The target is a dienelactone hydrolase domain-containing protein from Agaricomycetes: MSFCKDCVQGVRHEGEAQGTLMSIGGVACYVATPTIDYPKDKVILFLPDVFGIQLINAKLLADDFAINGFKVIAIDYFNGDSLPAGAMSSPSFDLKAWFAKHGSEQTRPSLDKVIAALKEEGVTKFGATGYCFGGRYTFDLAFENVIQCSVISHPSLLKVPDDLQTYFIKSQAPLLINSCEFDERFPAEAQAKADEIFGDGKFAPGYKREYFPGCTHGFAVRGDITKPLIKAGKEGSFKAAVEFFREHL

The starting binder is a 90-residue minibinder: GVTFDFDEDEPLSDELLIELLGYLFEVFFLREEMSEEDREEADRILRVIKEFDYLDKVEEYVDNMREEGGEESIDRANIYYNKALFRIIL

Modelled complex:
Amino acid sequence: MSFCKDCVQGVRHEGEAQGTLMSIGGVACYVATPTIDYPKDKVILFLPDVFGIQLINAKLLADDFAINGFKVIAIDYFNGDSLPAGAMSSPSFDLKAWFAKHGSEQTRPSLDKVIAALKEEGVTKFGATGYCFGGRYTFDLAFENVIQCSVISHPSLLKVPDDLQTYFIKSQAPLLINSCEFDERFPAEAQAKADEIFGDGKFAPGYKREYFPGCTHGFAVRGDITKPLIKAGKEGSFKAAVEFFREHL
Amino acid sequence: GVTFDFDEDEPLSDELLIELLGYLFEVFFLREEMSEEDREEADRILRVIKEFDYLDKVEEYVDNMREEGGEESIDRANIYYNKALFRIIL
């Protein structure tokens, strides 16, 4: 139990999901709602990695944002077809075919439907926290200024430097990048390029990059927390995201 | 861990690419743990595969594994391809 109401409440690594599965705009969502007073006109869009909202880690992480006073909408933009657990060890699974079925033409319409429905319910401010696959769609929403605050963690599907340059030119959303030491999808040279483009006050809306040593791709959601550096990265990236949303959303 | 002598900024010969793909198979499949050195070397190889658009060469390598082996070799080839694609794209 925390004695500091403005402090970030910690990450739960195990336990039961506390939110609700429901349909928003015809799209399956996991909704985590604060039990403390919170701004009703704001939501965080939780844009999951390829394992989707079925992963207990994603649900627990959404709950953790809600404990910190943010209503969270975790969106099943895979329409029930998220990557199954154990897929990488299954010789009968065809990842190439799966990826071909989950491009922007399949993913973005679900996102648009959820956002439109939330706007009709009175939401006026949207943050987004995107993980891996979800980093792509965080950027796409920010390019159109649909969201007002962006957090991406170990993003994939970004074209560096092009997407970073486009973000700089088009987006008004402050940007947090949670990055790590061992991520071939967003490697050291991409991290350095982000600092070059956005850093030193160049990006007027605001920019921050966190770096988590010893961590690998996926650390913010699904790392092996028996390893101390990975546990620290999972907890640290969440803390940075909460602080960033508190400051900018 | 083995460190290969190649320039990440230059295209690879077919012979070297085949050798590097064999290494990736060993790292992804045969080892229970990946050392920091193996991770770094695998990352170097994967970046070159992505930068020079060698995914068709990866698929060719995997097809050859499927053709040369029995059912177990086909299964291993399928898993290797999934893991390689996941590391390169996702």

The site has two flanks. On one, the binder's fourth helix follows the target segment from Met88 to Phe99, and its terminal residue reaches target Val50, Ser156 and His217. On the other, the binder's second helix faces target Phe182, Glu184 and Glu189. All structures and outcomes here are computed, so effects on binding are plausible estimates rather than measurements. Each design is compared with the parent sequence, the best-ranked variant up to that point.

## Design 1: E36I, Y81D, N82R, R87E

Together, E36I, Y81D, N82R and R87E have a strongly negative predicted effect, and the binder can no longer be placed reliably. In the parent sequence, Glu36 rests on target Phe182, Tyr81 lies against target Lys96, Asn82 hydrogen-bonds to the target backbone, and Arg87 pairs with target Glu184. Both flanks are edited at once, so no single edit can be blamed.

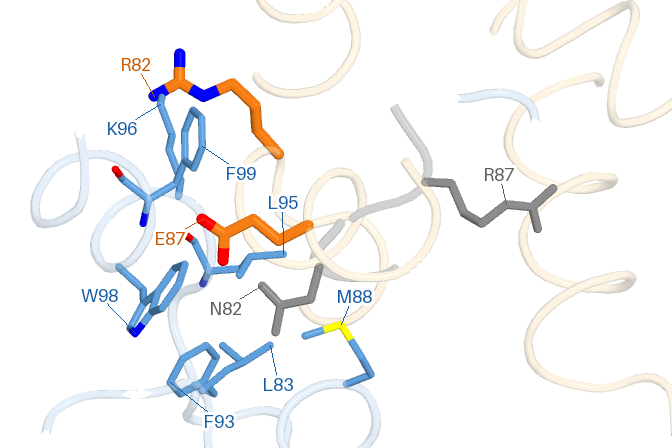
N82R and R87E are overlaid on the parent pose near target Phe93, Leu95 and Lys96, with old side chains gray, new ones orange and target residues blue. These views use one predicted model apiece and draw its polar contacts as dashes; the text counts only contacts that most of the models share.

## Design 2: R87S

The predicted effect of R87S is neutral, and the edit is not kept. Serine gives up the arginine's packing and salt bridge with target Glu184, while the backbone hydrogen bond to target Arg185 survives. It also removes a positive charge from beside Arg185, so lost attraction and relieved repulsion may roughly cancel.

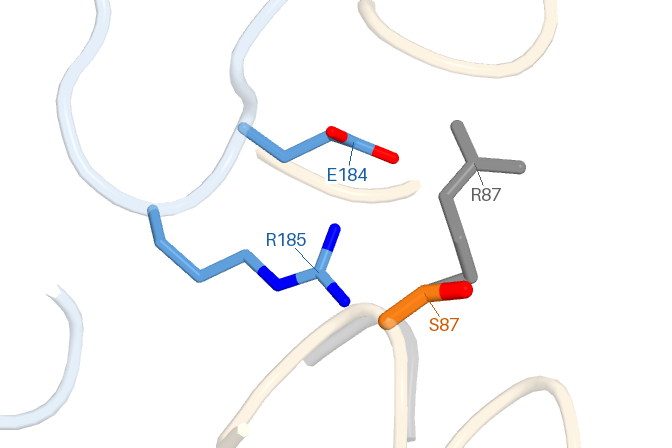
R87S is shown with target Glu184 and Arg185.

## Design 3: I79D

For I79D, the predicted effect is strongly negative. Binder Ile79 lies against target Ser89 and Pro91, whereas the aspartate variant has no dependable binding geometry. A carboxylate is costly to strip of water and offers little to a proline ring, which probably makes it a poor substitute here.

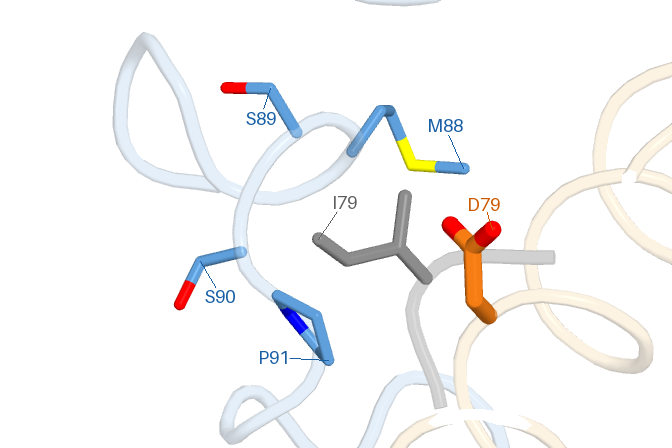
I79D appears beside the target loop from Met88 to Pro91.

## Design 4: F86D

F86D is neutral in its predicted effect, and the parent sequence stands. Binder Phe86 contacts target Met88 and Leu95, and its backbone hydrogen-bonds to target Arg185. Aspartate retains the Met88 contact and instead forms a salt bridge with Arg185, while binder Leu90 loses its backbone bond to target His217. The new charge pair may compensate for the losses.

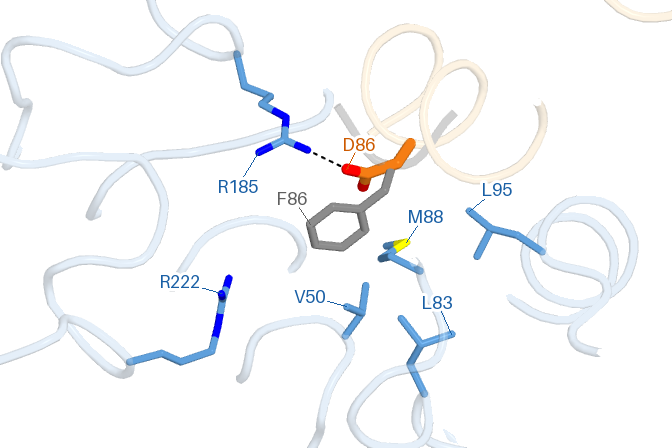
F86D is shown among target Met88, Leu95 and Arg185.

## Design 5: R39Y, L85K, F86L, L90N

Combining R39Y, L85K, F86L and L90N gives a strongly negative predicted effect, with no trustworthy placement of the binder. In the parent sequence, Arg39 touches target Phe182 and Thr216, while Leu85, Phe86 and Leu90 gather around target Leu95. The edits make that cluster more polar and could put a lysine beside target Lys96, but their separate costs are unknown.

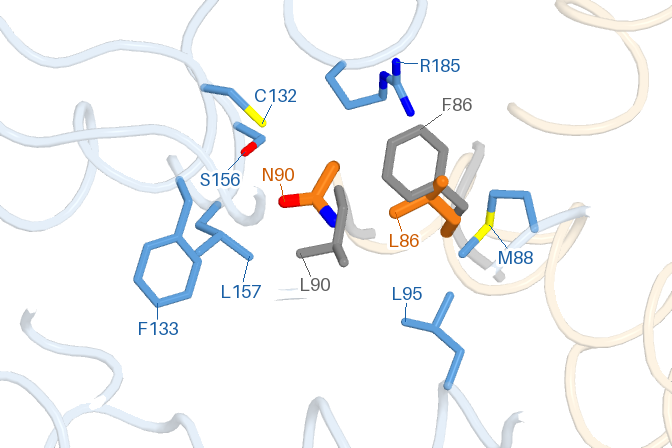
L90N and F86L are superimposed on the parent pose near target Met88, Leu95 and Ser156.

## Design 6: I79S

I79S has a negative predicted effect. The isoleucine that meets target Ser89 and Pro91 is gone, and the binder's position becomes uncertain. Serine does less harm than aspartate, suggesting that losing nonpolar surface here carries a cost to which a negative charge adds.

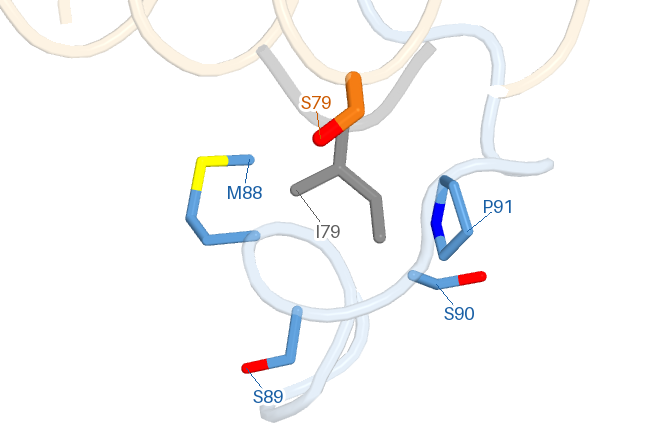
I79S is drawn with target Ser89, Ser90 and Pro91.

## Design 7: D75L, I79M, L85D, F86Q

With D75L, I79M, L85D and F86Q, the predicted effect is strongly negative. Binder Asp75 and Ile79 originally lean on target Pro91, and binder Leu85 and Phe86 on target Leu95; the variant yields no reliable complex for comparison. Placing a charge at binder position 85, against a leucine, is a plausible cause, though this edit is not tested alone.

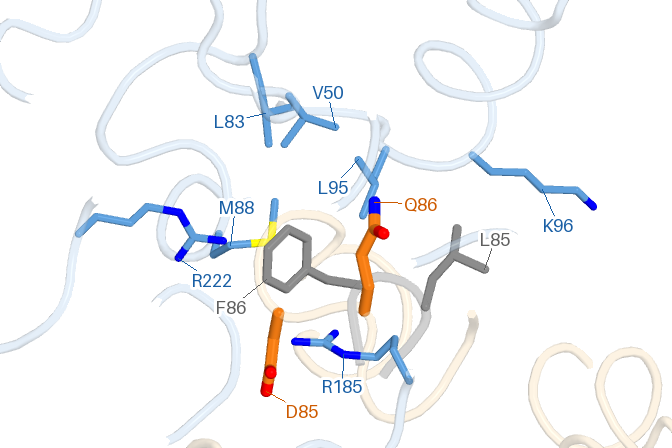
F86Q and L85D are laid onto the parent pose beside target Met88, Leu95 and Lys96.

## Design 8: N82E

The single edit N82E has a strongly negative predicted effect and leaves the binding mode unresolved. Binder Asn82 hydrogen-bonds to the backbone of target Phe93 and Leu95. Its short amide can both donate and accept hydrogen bonds, whereas glutamate is longer, charged and only accepts, so it probably cannot match this stretch of backbone.

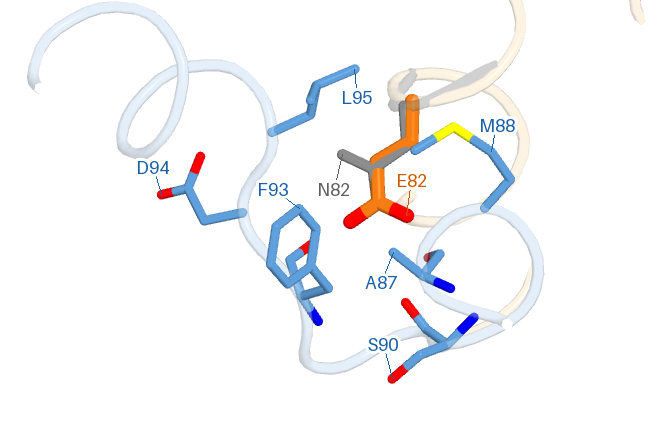
N82E is overlaid on the parent pose with target Phe93, Asp94 and Leu95.

## Design 9: D43H

For D43H, the predicted effect is strongly positive, and this design becomes the parent sequence. Binder Asp43 holds a negative charge close to target Glu184. Histidine instead hydrogen-bonds to that glutamate and lies across target Phe182, Asp183 and Glu184. Exchanging repulsion for a hydrogen bond and broader packing likely explains the gain.

Elsewhere, binder Lys50 meets target Arg185, binder Phe86 trades target Leu95 for Phe51, and binder Glu51 approaches the similarly charged target Glu189.

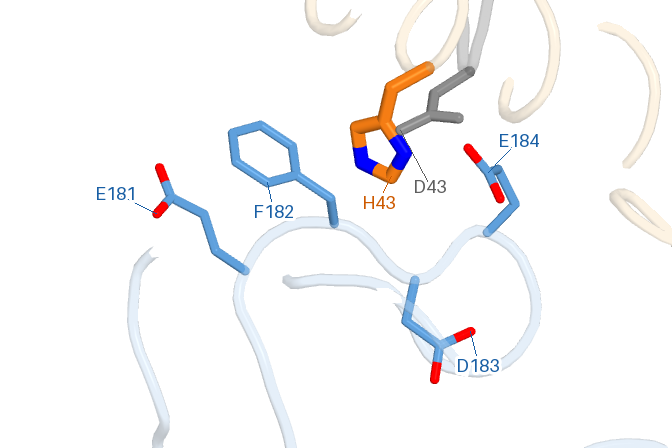
D43H is shown against target Phe182, Asp183 and Glu184.

## Design 10: R47M

R47M has a neutral predicted effect and is not carried forward. Methionine keeps the arginine's contact with target Pro187 but exchanges a salt bridge to target Glu189 for packing against Glu184. Binder Lys50 also leaves target Arg185 and hydrogen-bonds to the backbone of target Glu184. These exchanges appear to balance.

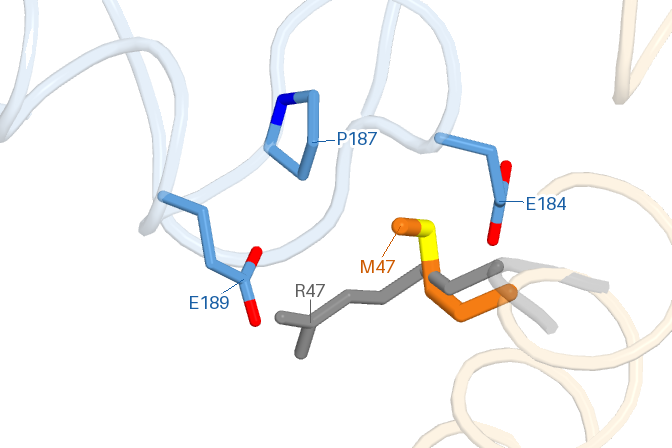
R47M appears with target Glu184, Pro187 and Glu189.

## Design 11: D75E

The predicted effect of D75E is negligible, leaving the parent sequence in place. Both acids rest on target Pro91, so the extra methylene seems to add little. Binder Lys50 loses its contact with target Arg185, and binder Glu51 is no longer close to target Glu189, with no evident net consequence.

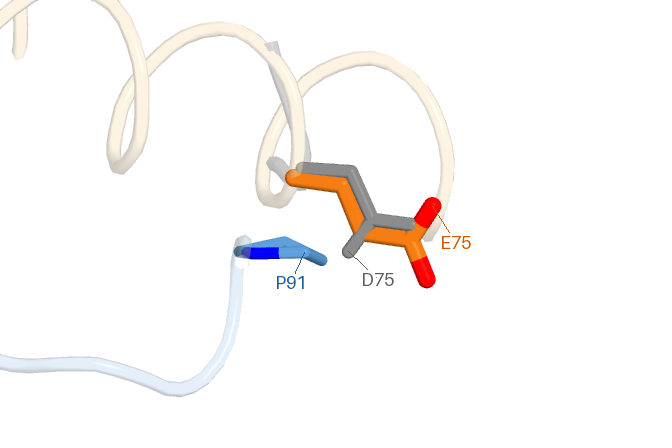
D75E is shown beside target Pro91.

## Design 12: L90G

L90G gives a neutral predicted effect and is not retained. Glycine loses the leucine's contacts with target Leu95 and Phe99 and its backbone bond to target His217, keeping the one to Ser156. Binder Phe86 meanwhile gains contacts with target Val50 and Leu95, which may offset the missing side chain.

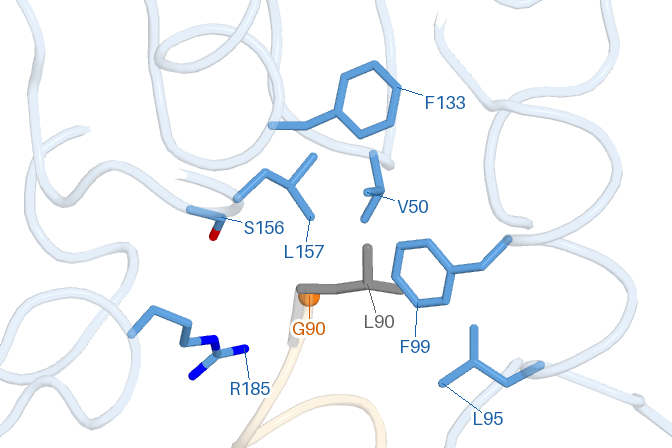
L90G is drawn among target Val50, Leu95, Phe99 and Ser156.

## Design 13: K50I

With K50I the predicted effect is positive, and the edit joins D43H in the parent sequence. Lysine and isoleucine both lie against target Glu184 and Arg185, but a compact nonpolar side chain may cover their aliphatic portions better.

The gain could also be indirect: binder Arg47 now hydrogen-bonds to the backbone of target Glu184, and binder Lys83 and Leu85 reach target Met88 and Phe99, respectively. Binder Phe86 and Arg87 lose their backbone bonds to target Arg185, although the repulsion between the two arginines also eases.

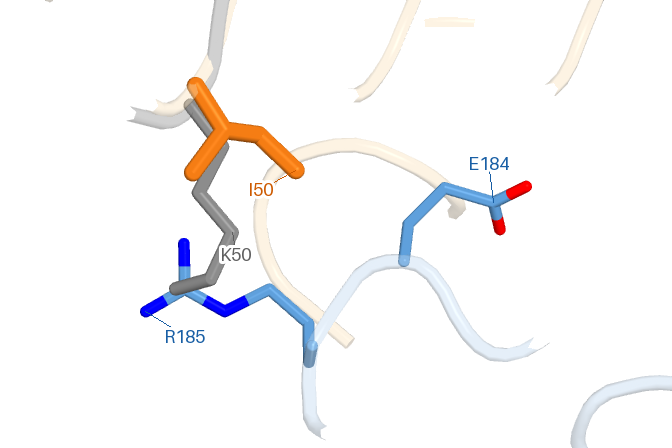
K50I is shown with target Glu184 and Arg185.

## Design 14: I50Y

I50Y produces a strongly negative predicted effect. Unlike isoleucine, which sits on target Glu184 and Arg185, tyrosine makes no lasting contact, and binder Arg47 loses its bond to the target backbone. The large, rigid ring probably cannot settle where the aliphatic side chains fit.

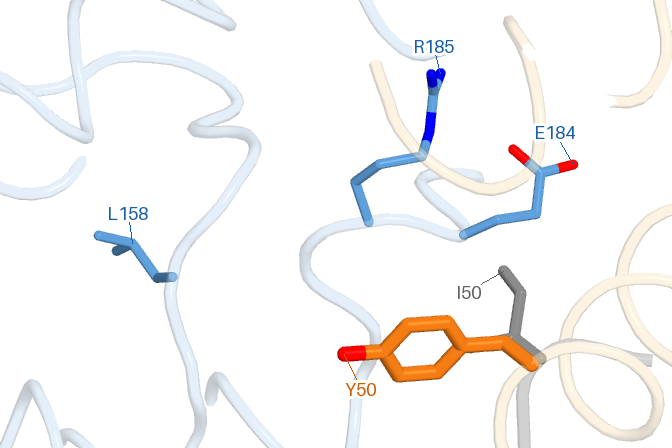
I50Y appears with target Leu158, Glu184 and Arg185.

## Design 15: N78F

The predicted effect of N78F is negative. Binder Asn78 both touches target Pro91 and hydrogen-bonds to its backbone. Phenylalanine preserves only the packing, and a new backbone bond from binder Ile89 to target Arg185 does not make up the difference. Either the lost bond or the added bulk could be responsible.

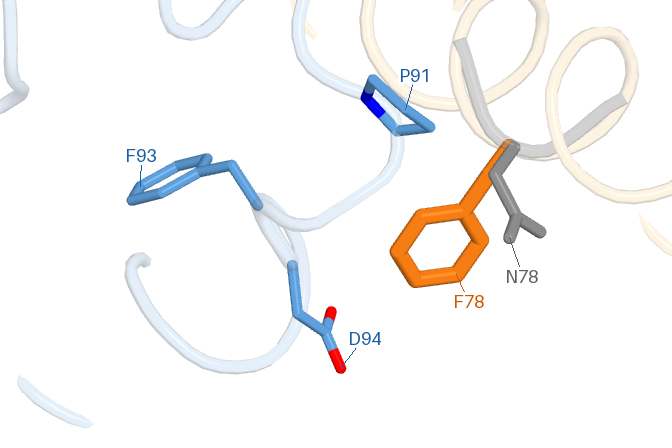
N78F is shown beside target Pro91, Phe93 and Asp94.

## Design 16: E40K

E40K is neutral in its predicted effect, so the parent sequence is unchanged. Glutamate and lysine both contact target Phe182, and binder Arg39 gains a contact with target Thr216. Tolerance of charge reversal suggests that the aromatic ring mainly meets the hydrocarbon stem common to both side chains.

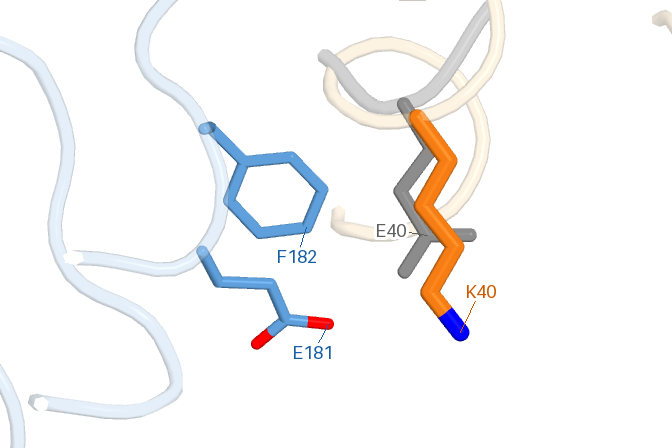
E40K is drawn with target Glu181 and Phe182.

## Design 17: N78W

For N78W, the predicted effect is negative. Tryptophan keeps both the packing and the hydrogen bond with target Pro91, and also touches target Asp94, so the contacts do not explain the decline. Since phenylalanine also fares worse than asparagine, aromatic bulk may be the shared difficulty.

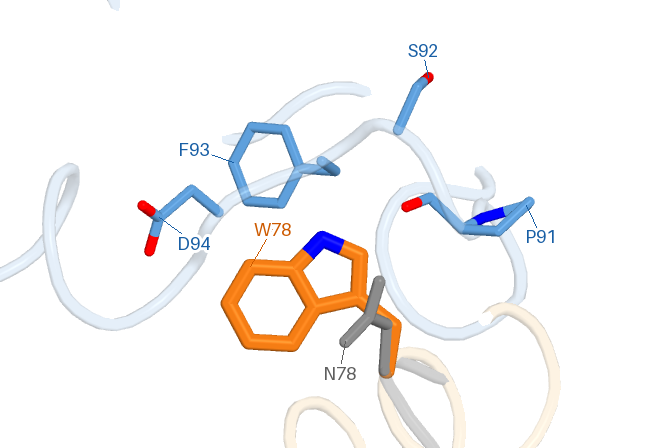
N78W is shown along the target loop from Pro91 to Asp94.

## Design 18: D9N, F29V, E40K, L90F

Together, D9N, F29V, E40K and L90F have a positive predicted effect, and all are kept. Binder positions 9 and 29 make no persistent target contact before or after, and position 40 stays against target Phe182. Binder Phe90 retains the leucine's contacts with target Val50, Phe99 and Cys132 and its backbone bonds to target Ser156 and His217, while adding packing against Ser156 and Leu157.

Binder Asn82 shifts its packing from target Leu95 to Met88 and Phe93, binder Leu85 leaves target Phe99, and binder Arg39 leaves target Phe182 and nears the like charge of Lys227. Fuller occupation of the terminal pocket is a reasonable explanation, particularly as E40K alone is neutral, but no design isolates L90F.

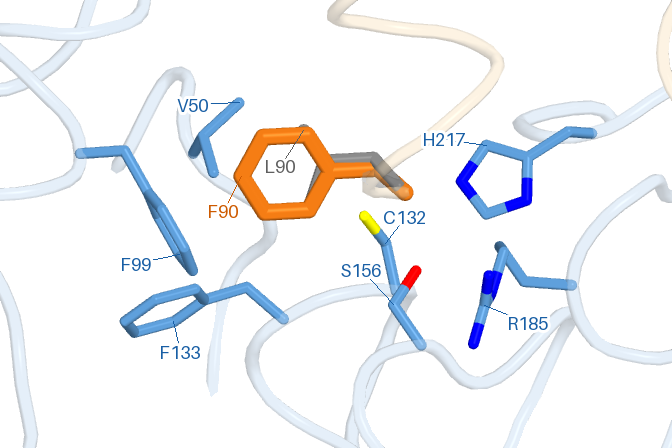
L90F is shown among target Val50, Phe99, Cys132, Ser156 and His217.

## The resulting binder

Design 18 ranks best overall: GVTFDFDENEPLSDELLIELLGYLFEVFVLREEMSEEDRKEAHRILRVIIEFDYLDKVEEYVDNMREEGGEESIDRANIYYNKALFRIIF

It carries D9N, F29V, E40K, D43H, K50I and L90F. Relative to the start, their combined predicted effect is strongly positive, and the interface is modelled with confidence.

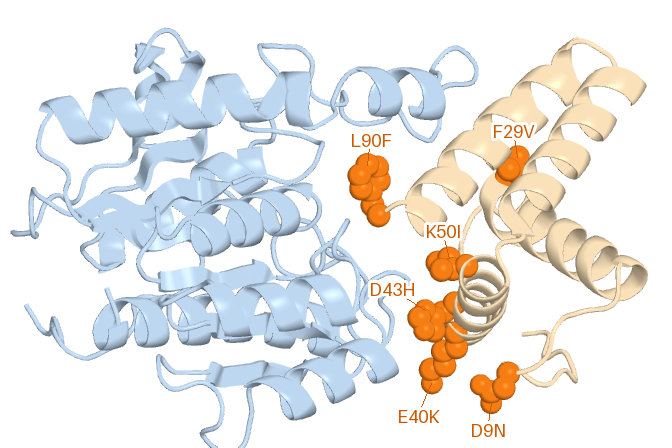
The whole complex shows the target in pale blue and the binder in pale orange, with side chains that differ from the start as orange spheres.

## What the target favors

Along the binder's fourth helix, the predictions favor short amides at positions 78 and 82, which hydrogen-bond to the target backbone, and a nonpolar isoleucine at 79 against target Pro91. They disfavor aromatic rings at 78, serine or aspartate at 79, and glutamate at 82. Leucine appears the safer choice at binder position 85, although charged replacements occur only alongside other edits.

On the second helix, the predictions favor histidine at 43, offering target Glu184 a hydrogen bond in place of a competing negative charge. At binder position 50 they favor a compact aliphatic side chain and strongly disfavor tyrosine.

Binder positions 40, 47, 75, 86 and 87 each tolerate the single edit tried, even where a salt bridge is lost. Position 90 tolerates glycine, while phenylalanine there belongs to the best combination. Overall, predicted binding depends most clearly on a close fit to the target segment around Pro91 and Leu95, and on complementary chemistry beside target Glu184.